# Mutating a helical minibinder against a DUF1810 protein

The target was a bacterial DUF1810 domain-containing protein, with this sequence: MSNEPPDPYNLDRFVQAQASDYERALGELRTGKKRTHWMWYILPQLQGLGSSGMSTFYAIKSLAEARAYIEHPLLGPRLKECVAALNALPGASATQVLGDVDAAKFRSCLTLFSQVEGQQSLFGQALNRYYQGEPDRQTLALLAAQRGEPGEA

The starting design was a 69-residue minibinder: SEEREEEILEVLKEIRRLQEQFQANDKKFRAVLKRGPSIRTIKFFPEREDEYEQQLAKYEKRLRELLNQ

This is the structural model for those sequences.
Amino acid sequence: MSNEPPDPYNLDRFVQAQASDYERALGELRTGKKRTHWMWYILPQLQGLGSSGMSTFYAIKSLAEARAYIEHPLLGPRLKECVAALNALPGASATQVLGDVDAAKFRSCLTLFSQVEGQQSLFGQALNRYYQGEPDRQTLALLAAQRGEPGEA
Amino acid sequence: SEEREEEILEVLKEIRRLQEQFQANDKKFRAVLKRGPSIRTIKFFPEREDEYEQQLAKYEKRLRELLNQ
């Protein structure tokens, strides 16, 4: 029937969500002001930070899923393209571009993917540029808990 | 002061109202997800949730300011 590659994390949920919004979202980032509503599925965050159905549905559940997201032939390049656009903006703060709430979500997103690609990646560069190199501590704590530290110190 | 206490009460009322609206919107979103896999037609949910989050953050910030006076 199908030669489609397996999708154990259902990353297709991001592909479908972005289908009508991606170019608009990228354009907003390139002009330095988010104007429409796409945060959850274009700059995703680790599970456990939000409690709404939307936050839960688009949450990245683990480092393994984050790695699969980066390795995805559409989603990985798109995420990097968005972060590169933000890194290229002259002089704007994250709050000026995204607003207070989404600036916090962006920090969480960057922290998650910096754990996949390292501190010298686009994600670490964005943390340096926008957040003085300070990662989202809650994201790091949640990842540490997943790493087999449940019930152990 | 009595004026500060009155503003705290009004901010708390607005926070509660927004939380109720957020929960109602969230219930509808969850119901849509259960009915079908397509989410292209749910564009009002991201907009509504974004608006509620921004308004909640604004009132929560004001509350913190009032409590720290």

Every structure and every effect on binding described here came from computational prediction, and none was measured.

The binder laid two helices against the target. On the first, Phe22, Asp26, Phe29, Arg30 and Leu33 followed the target's stretch from Ser51 to Phe57. On the second, Pro46, Glu47, Glu49 and Asp50 gathered around the target's His37, Trp40 and Met54, while Glu53 paired with its Lys105. Each trial mutated the running best, initially this design, and was compared with it.

## The target's Gly53 segment and His37 patch

Trial 1, Phe29Met, was predicted to impair binding. The binder's first-helix phenylalanine had rested on the target's Gly53 and Met54, and methionine reached both as well. Glycine leaves the backbone exposed, and a flat, rigid ring may cover it better than a flexible chain.

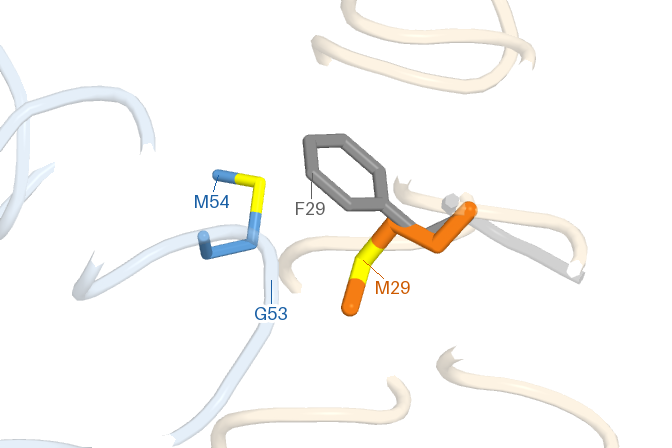
Phe29Met beside the target's Gly53 and Met54, with the old side chain in gray, the new one in orange and target residues in blue. In every panel, a dashed line is a polar contact in that particular model; the text counts only contacts that most of the models share.

In trial 2, Arg30Asn left predicted binding about the same. Arginine, one turn further along the binder helix, had hydrogen-bonded to the target's Ser51 backbone and leaned on Gly53. The shorter asparagine only grazed Gly53, so those contacts seemed to contribute little. The running best kept its arginine.

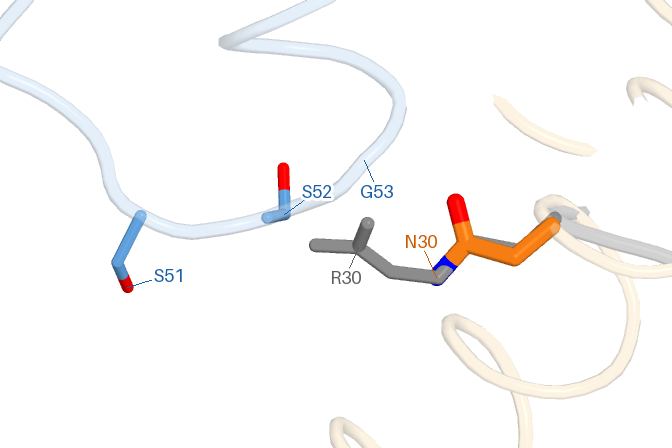
Arg30Asn with the target's Ser51, Ser52 and Gly53.

Trial 3 combined Asp26Asn/Ile39Arg/Pro46Leu/Glu53Met and was predicted to diminish binding sharply. The variant could not be placed reliably on the target, so its contacts were unknown. The mutations removed the glutamate that paired with the target's Lys105, put a bulkier residue facing its Trp40 and made the binder more positive, but their effects could not be separated.

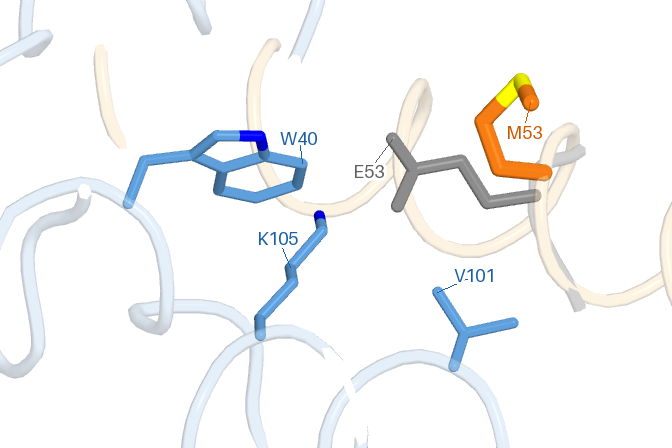
Glu53Met, with the variant laid onto the earlier design's pose, near the target's Trp40, Val101 and Lys105.

Asp26Asn alone, in trial 4, was predicted to impair binding severely. Like aspartate, asparagine lay against the target's Ser52 and hydrogen-bonded to the Gly53 backbone. Elsewhere, the binder's Arg30 slipped off Gly53 and its Glu49 gained a bond to the target's Met54 backbone. These shifts hardly explained so large a loss. Possibly the charge mattered, since a carboxylate accepts backbone hydrogen bonds more strongly than a neutral amide.

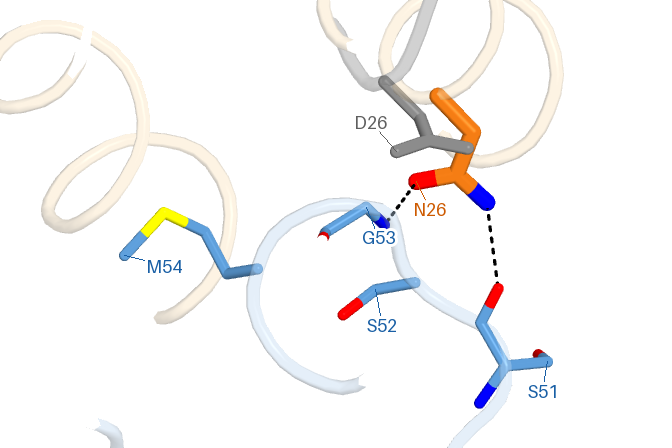
Asp26Asn alongside target residues Ser51 to Met54.

Trial 5 introduced Asp50Tyr, which was predicted to diminish binding. This second-helix aspartate had formed a salt bridge with the target's Lys34 and a hydrogen bond with His37, though it sat near the like-charged Asp102. Tyrosine lay against His37 and Asp102 and made neither polar bond. A large ring appeared to be a poor substitute for a short hydrogen-bonding group here.

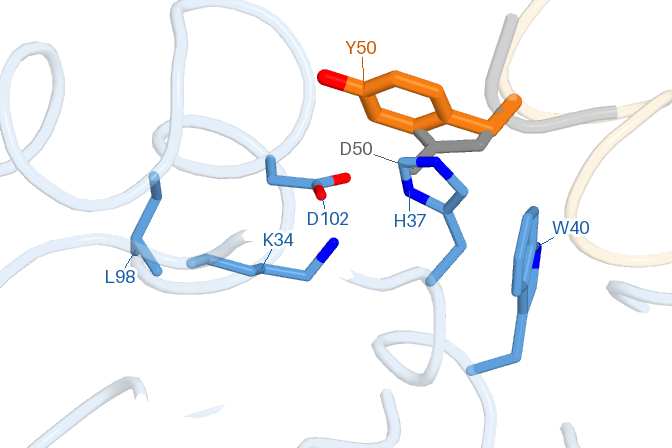
Asp50Tyr among the target's Lys34, His37, Trp40, Leu98 and Asp102.

With Asp26Tyr in trial 6, predicted binding was impaired. Tyrosine touched the target's Gly53 but gave up the backbone hydrogen bond and the Ser52 contact. The binder's Phe29 and Arg30 also lost their hold on Gly53, and new hydrogen bonds from its Glu49 and Glu53 apparently did not compensate. Both single replacements of Asp26 had removed a negative charge, which supported a role for the carboxylate.

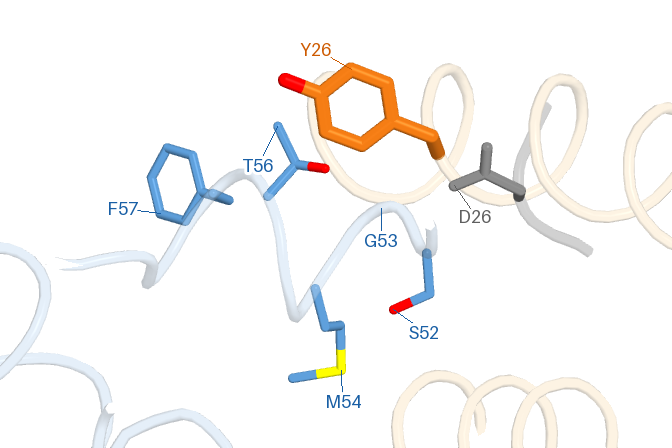
Asp26Tyr near the target's Ser52, Gly53, Met54, Thr56 and Phe57.

Trial 7, Arg30Phe/Leu33Lys/Pro37Lys/Glu47Asp, was predicted to diminish binding greatly. Neither new first-helix residue kept a lasting hold on the target, and the binder's Asp26 and Phe29 came away from Gly53. Binder position 37, in a loop, remained out of contact, while Asp47 still met the target's His37. Replacing the leucine beside the target's Phe57 with a charged residue may have helped loosen the first helix, but that mutation was not tested alone.

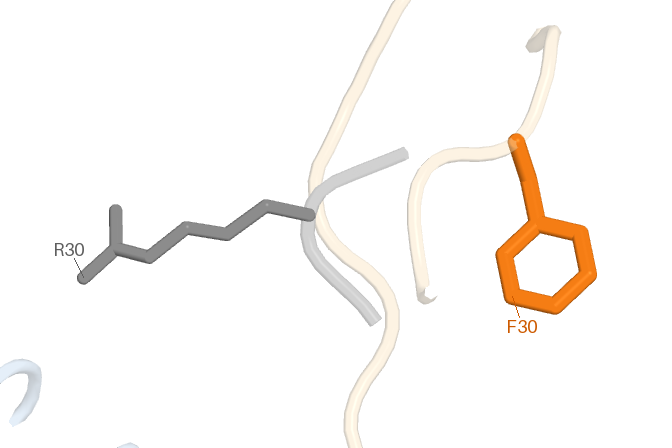
Arg30Phe, with the old binder laid onto the new pose and no target residue near enough to draw.

## The rim by the target's Met54, Val101 and Ser52

In trial 8, Phe45Leu was predicted to impair binding heavily. The binder's second-helix phenylalanine had only brushed the target's Met54, and leucine lost even that. The binder's Arg30 left the target's Gly53, its Pro46 left His37, and its Glu53 gained contact with Trp40. So faint a direct contact could hardly explain the outcome, and the ring may instead have braced the binder's own structure.

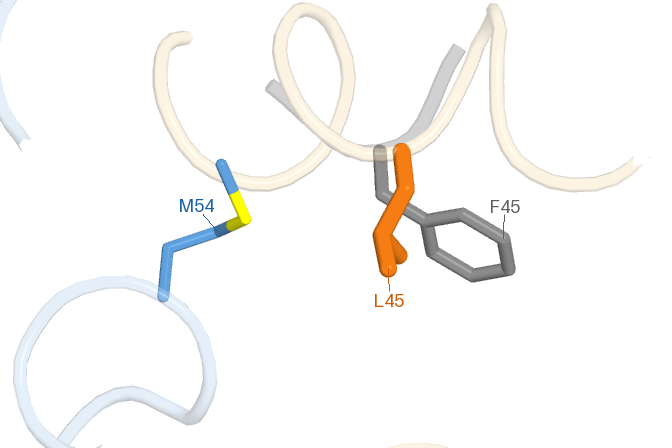
Phe45Leu next to the target's Met54.

Trial 9 tested Ala57Phe, and it was predicted to boost binding. Alanine, further along the binder's second helix, had scarcely reached the target's Val101. Phenylalanine spanned the gap and settled against both Asp100 and Val101. Burying the valine's nonpolar surface probably extended the interface at little cost to existing contacts. This variant became the running best.

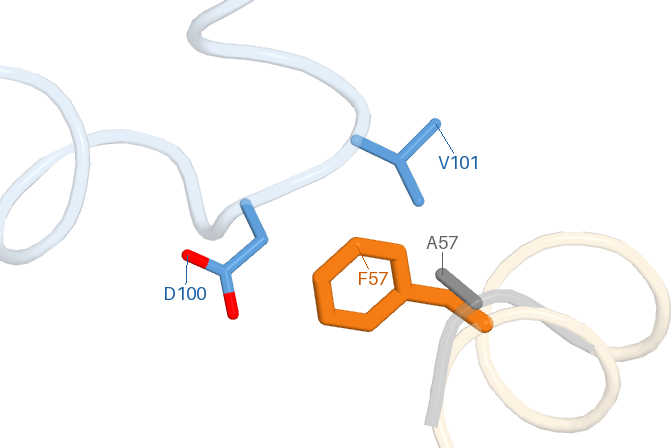
Ala57Phe with the target's Asp100 and Val101.

Phe22Leu, in trial 10, was predicted to diminish binding. The first-helix ring had covered the target's Ser52, whereas leucine made no persistent contact. Nonpolar character alone seemed insufficient at this end of the interface, where the reach and breadth of phenylalanine probably mattered. The running best was unchanged.

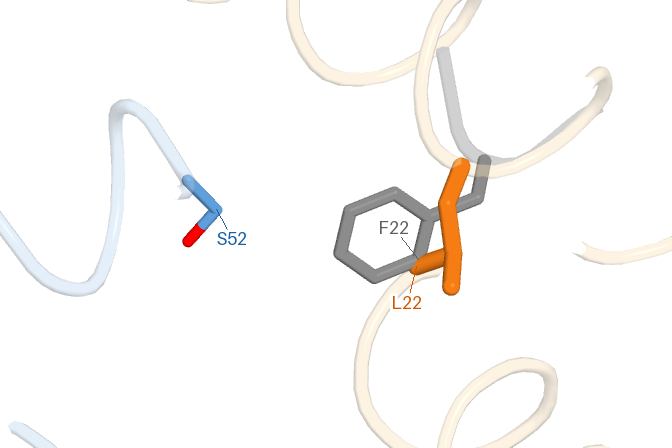
Phe22Leu beside the target's Ser52.

## The second helix, from the target's Ala17 to Lys105

Trial 11 made Arg30Lys/Lys43Arg/Asp50Ser/Glu53Asp, a set predicted to impair binding substantially. The binder's Lys43 had hydrogen-bonded to the target's Ala17 backbone and formed a salt bridge with Asp21, but arginine bonded only to Ser20. Lys30 lost the bond to the target's Ser51. Ser50 kept the bond to His37 without the Lys34 salt bridge, and the shorter Asp53 held Lys105 but no longer reached Val101. Even the charge-preserving mutations thus shed contacts, though none could be singled out.

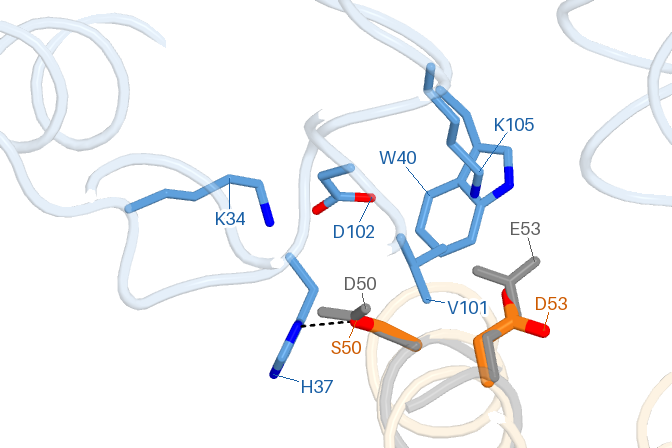
Asp50Ser and Glu53Asp near the target's Lys34, His37, Trp40, Val101, Asp102 and Lys105.

For trial 12, Phe45Tyr/Pro46Ala/Asp50Ser/Gln54Asn was predicted to improve binding. The binder's Tyr45 and Asn54 remained at the fringe, by the target's Met54 and Val101 respectively. Ala46 kept proline's contacts with the target's Trp40 and Met54, where the binder's Ile42 took over a Met54 contact as its Glu49 lost one. Ser50 retained the His37 hydrogen bond, shedding both the Lys34 salt bridge and the like-charge approach to Asp102.

Relief of that repulsion, or alanine's readiness to form a helix, might have helped. Asp50Ser had also been present in trial 11, however, and the gain could be credited only to the group. All four mutations were carried into the running best.

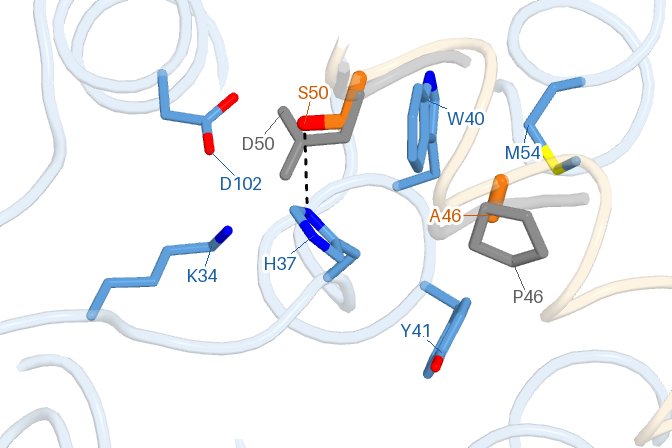
Asp50Ser and Pro46Ala with the target's Lys34, His37, Trp40, Tyr41, Met54 and Asp102.

Trial 13, Ile39Val, had essentially no predicted effect on binding. Near the start of the binder's second helix, isoleucine had rested against the target's Gln16 and Ala17. Valine, one carbon smaller, kept only Gln16, suggesting that the Ala17 contact was minor. Isoleucine was retained.

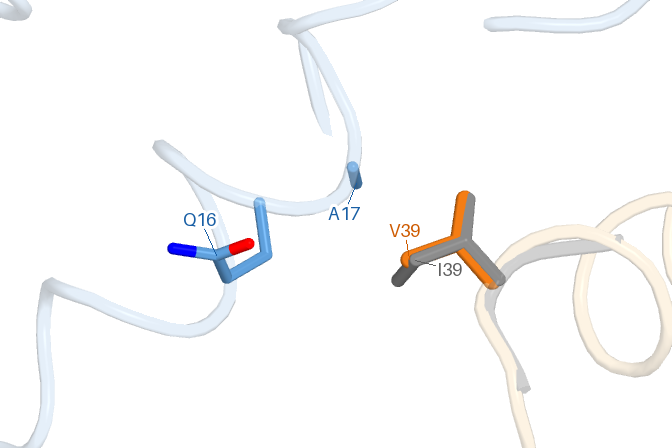
Ile39Val beside the target's Gln16 and Ala17.

## Both helices and the surface beyond

In trial 14, Phe29Asn/Ala46Ile/Glu53Tyr/Phe57Pro was predicted to diminish binding markedly. The binder's Asn29 no longer covered the target's Gly53, and Tyr53 traded the Lys105 salt bridge and Val101 contact for a place against Trp40. Pro57 abandoned the target's Asp100 and Val101 and may have distorted the helix. Ile46 added a contact with the target's Tyr41, but the binder's Ser50 lost its bond to His37 as Glu47 gained one. The combined losses presumably outweighed the additions.

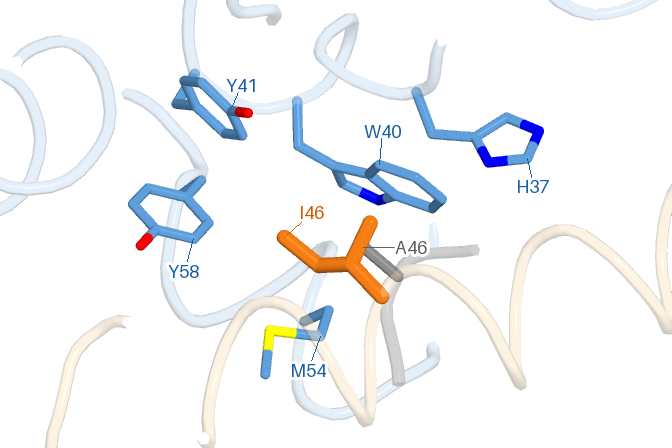
Ala46Ile among the target's His37, Trp40, Tyr41, Met54 and Tyr58.

A large drop in binding was predicted for trial 15, Phe29Leu/Leu33Tyr/Glu49Arg/Ser50Arg. The binder adopted a different pose, with positions 29 and 33 now by the target's Ser20. Arg49 left the target's Trp40 and Ser52 to bond with Ala17, Asp21 and Tyr41, while Arg50 left His37 and approached the like-charged Arg24. The new polar bonds apparently could not replace the original fit.

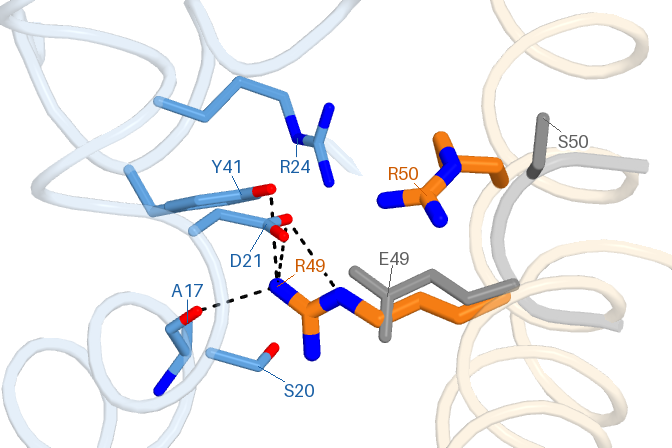
Glu49Arg and Ser50Arg, with the old binder laid onto the new pose, near the target's Ala17, Ser20, Asp21, Arg24 and Tyr41.

Trial 16 tried Glu65Lys, and predicted binding hardly moved. Neither side chain engaged the target from this far end of the binder's second helix, which probably explained why reversing the charge was tolerated. The binder's Ser50 picked up a contact with the target's Trp40, without evident benefit. The mutation was not kept.

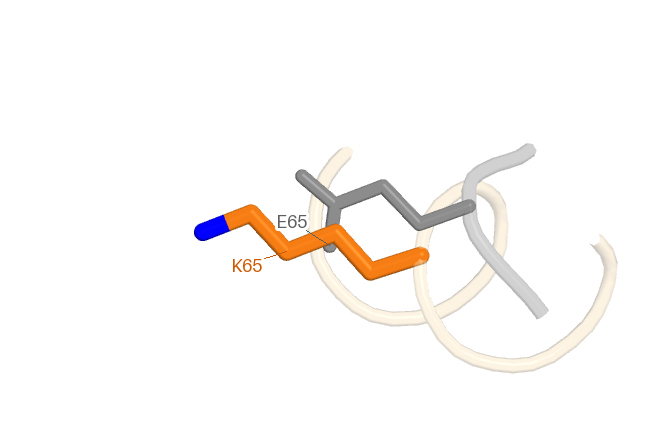
Glu65Lys, with no target residue close enough to be drawn.

Trial 17, Phe29Val/Leu33Ile/Lys43Gln/Glu49Asp, was predicted to impair binding. The binder's Val29 and Ile33 kept their predecessors' partners. Neutral Gln43 held the target's Ser20 but lost the Asp21 salt bridge and the Ala17 backbone bond. The shorter Asp49 touched the target's Trp40 and Met54 but no longer bonded to Ser52. These lost polar links were plausible causes, as was the missing ring at position 29, and the set was dropped.

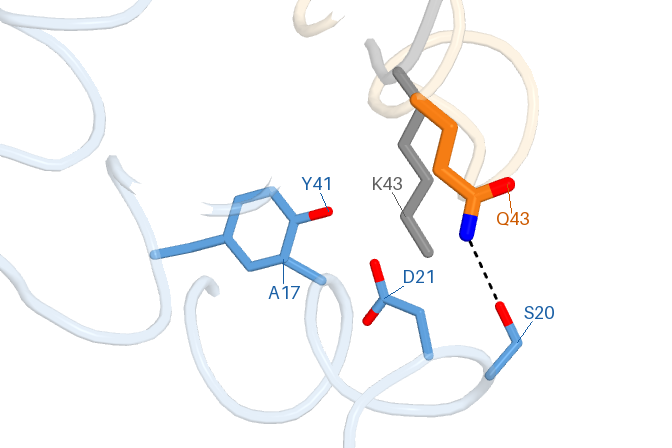
Lys43Gln with the target's Ala17, Ser20, Asp21 and Tyr41.

## What the target wants from a binder

The overall best design came from trial 12 and carried Phe45Tyr/Pro46Ala/Asp50Ser/Gln54Asn/Ala57Phe. Its modelled interface was confident, and it was predicted to improve greatly on the starting design's binding.

Final sequence: SEEREEEILEVLKEIRRLQEQFQANDKKFRAVLKRGPSIRTIKFYAERESEYENQLFKYEKRLRELLNQ

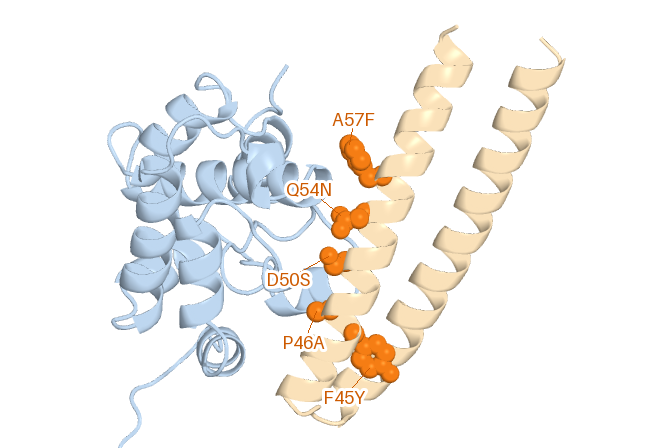
The whole final complex, with the target in pale blue, the binder in pale orange and side chains that differ from the start as orange spheres.

On the binder's first helix, the predictions favored phenylalanines at 22 and 29, covering the target's Ser52, Gly53 and Met54, with aspartate at 26 bonded to the Gly53 backbone. Leu33 supplied a nonpolar partner for the target's Phe57, while position 30 tolerated asparagine.

On the second helix, the clearest predicted gain came from phenylalanine at 57, against the target's Asp100 and Val101. An aromatic ring was also favored at binder position 45, despite its faint contact. Evidence from combined mutations pointed to a small residue at 46 facing the target's Trp40 and Met54, a short polar one at 50 for His37, lysine at 43 for Asp21, and glutamates at 49 and 53 long enough to reach Ser52 and Val101, with the latter also pairing with Lys105.

The predictions argued against replacing the binder's Asp26, even with its amide, against trading its interface rings for aliphatic chains, and against tyrosine at 50. Small trims at 39 and charge reversal at the distant position 65 offered no predicted gain.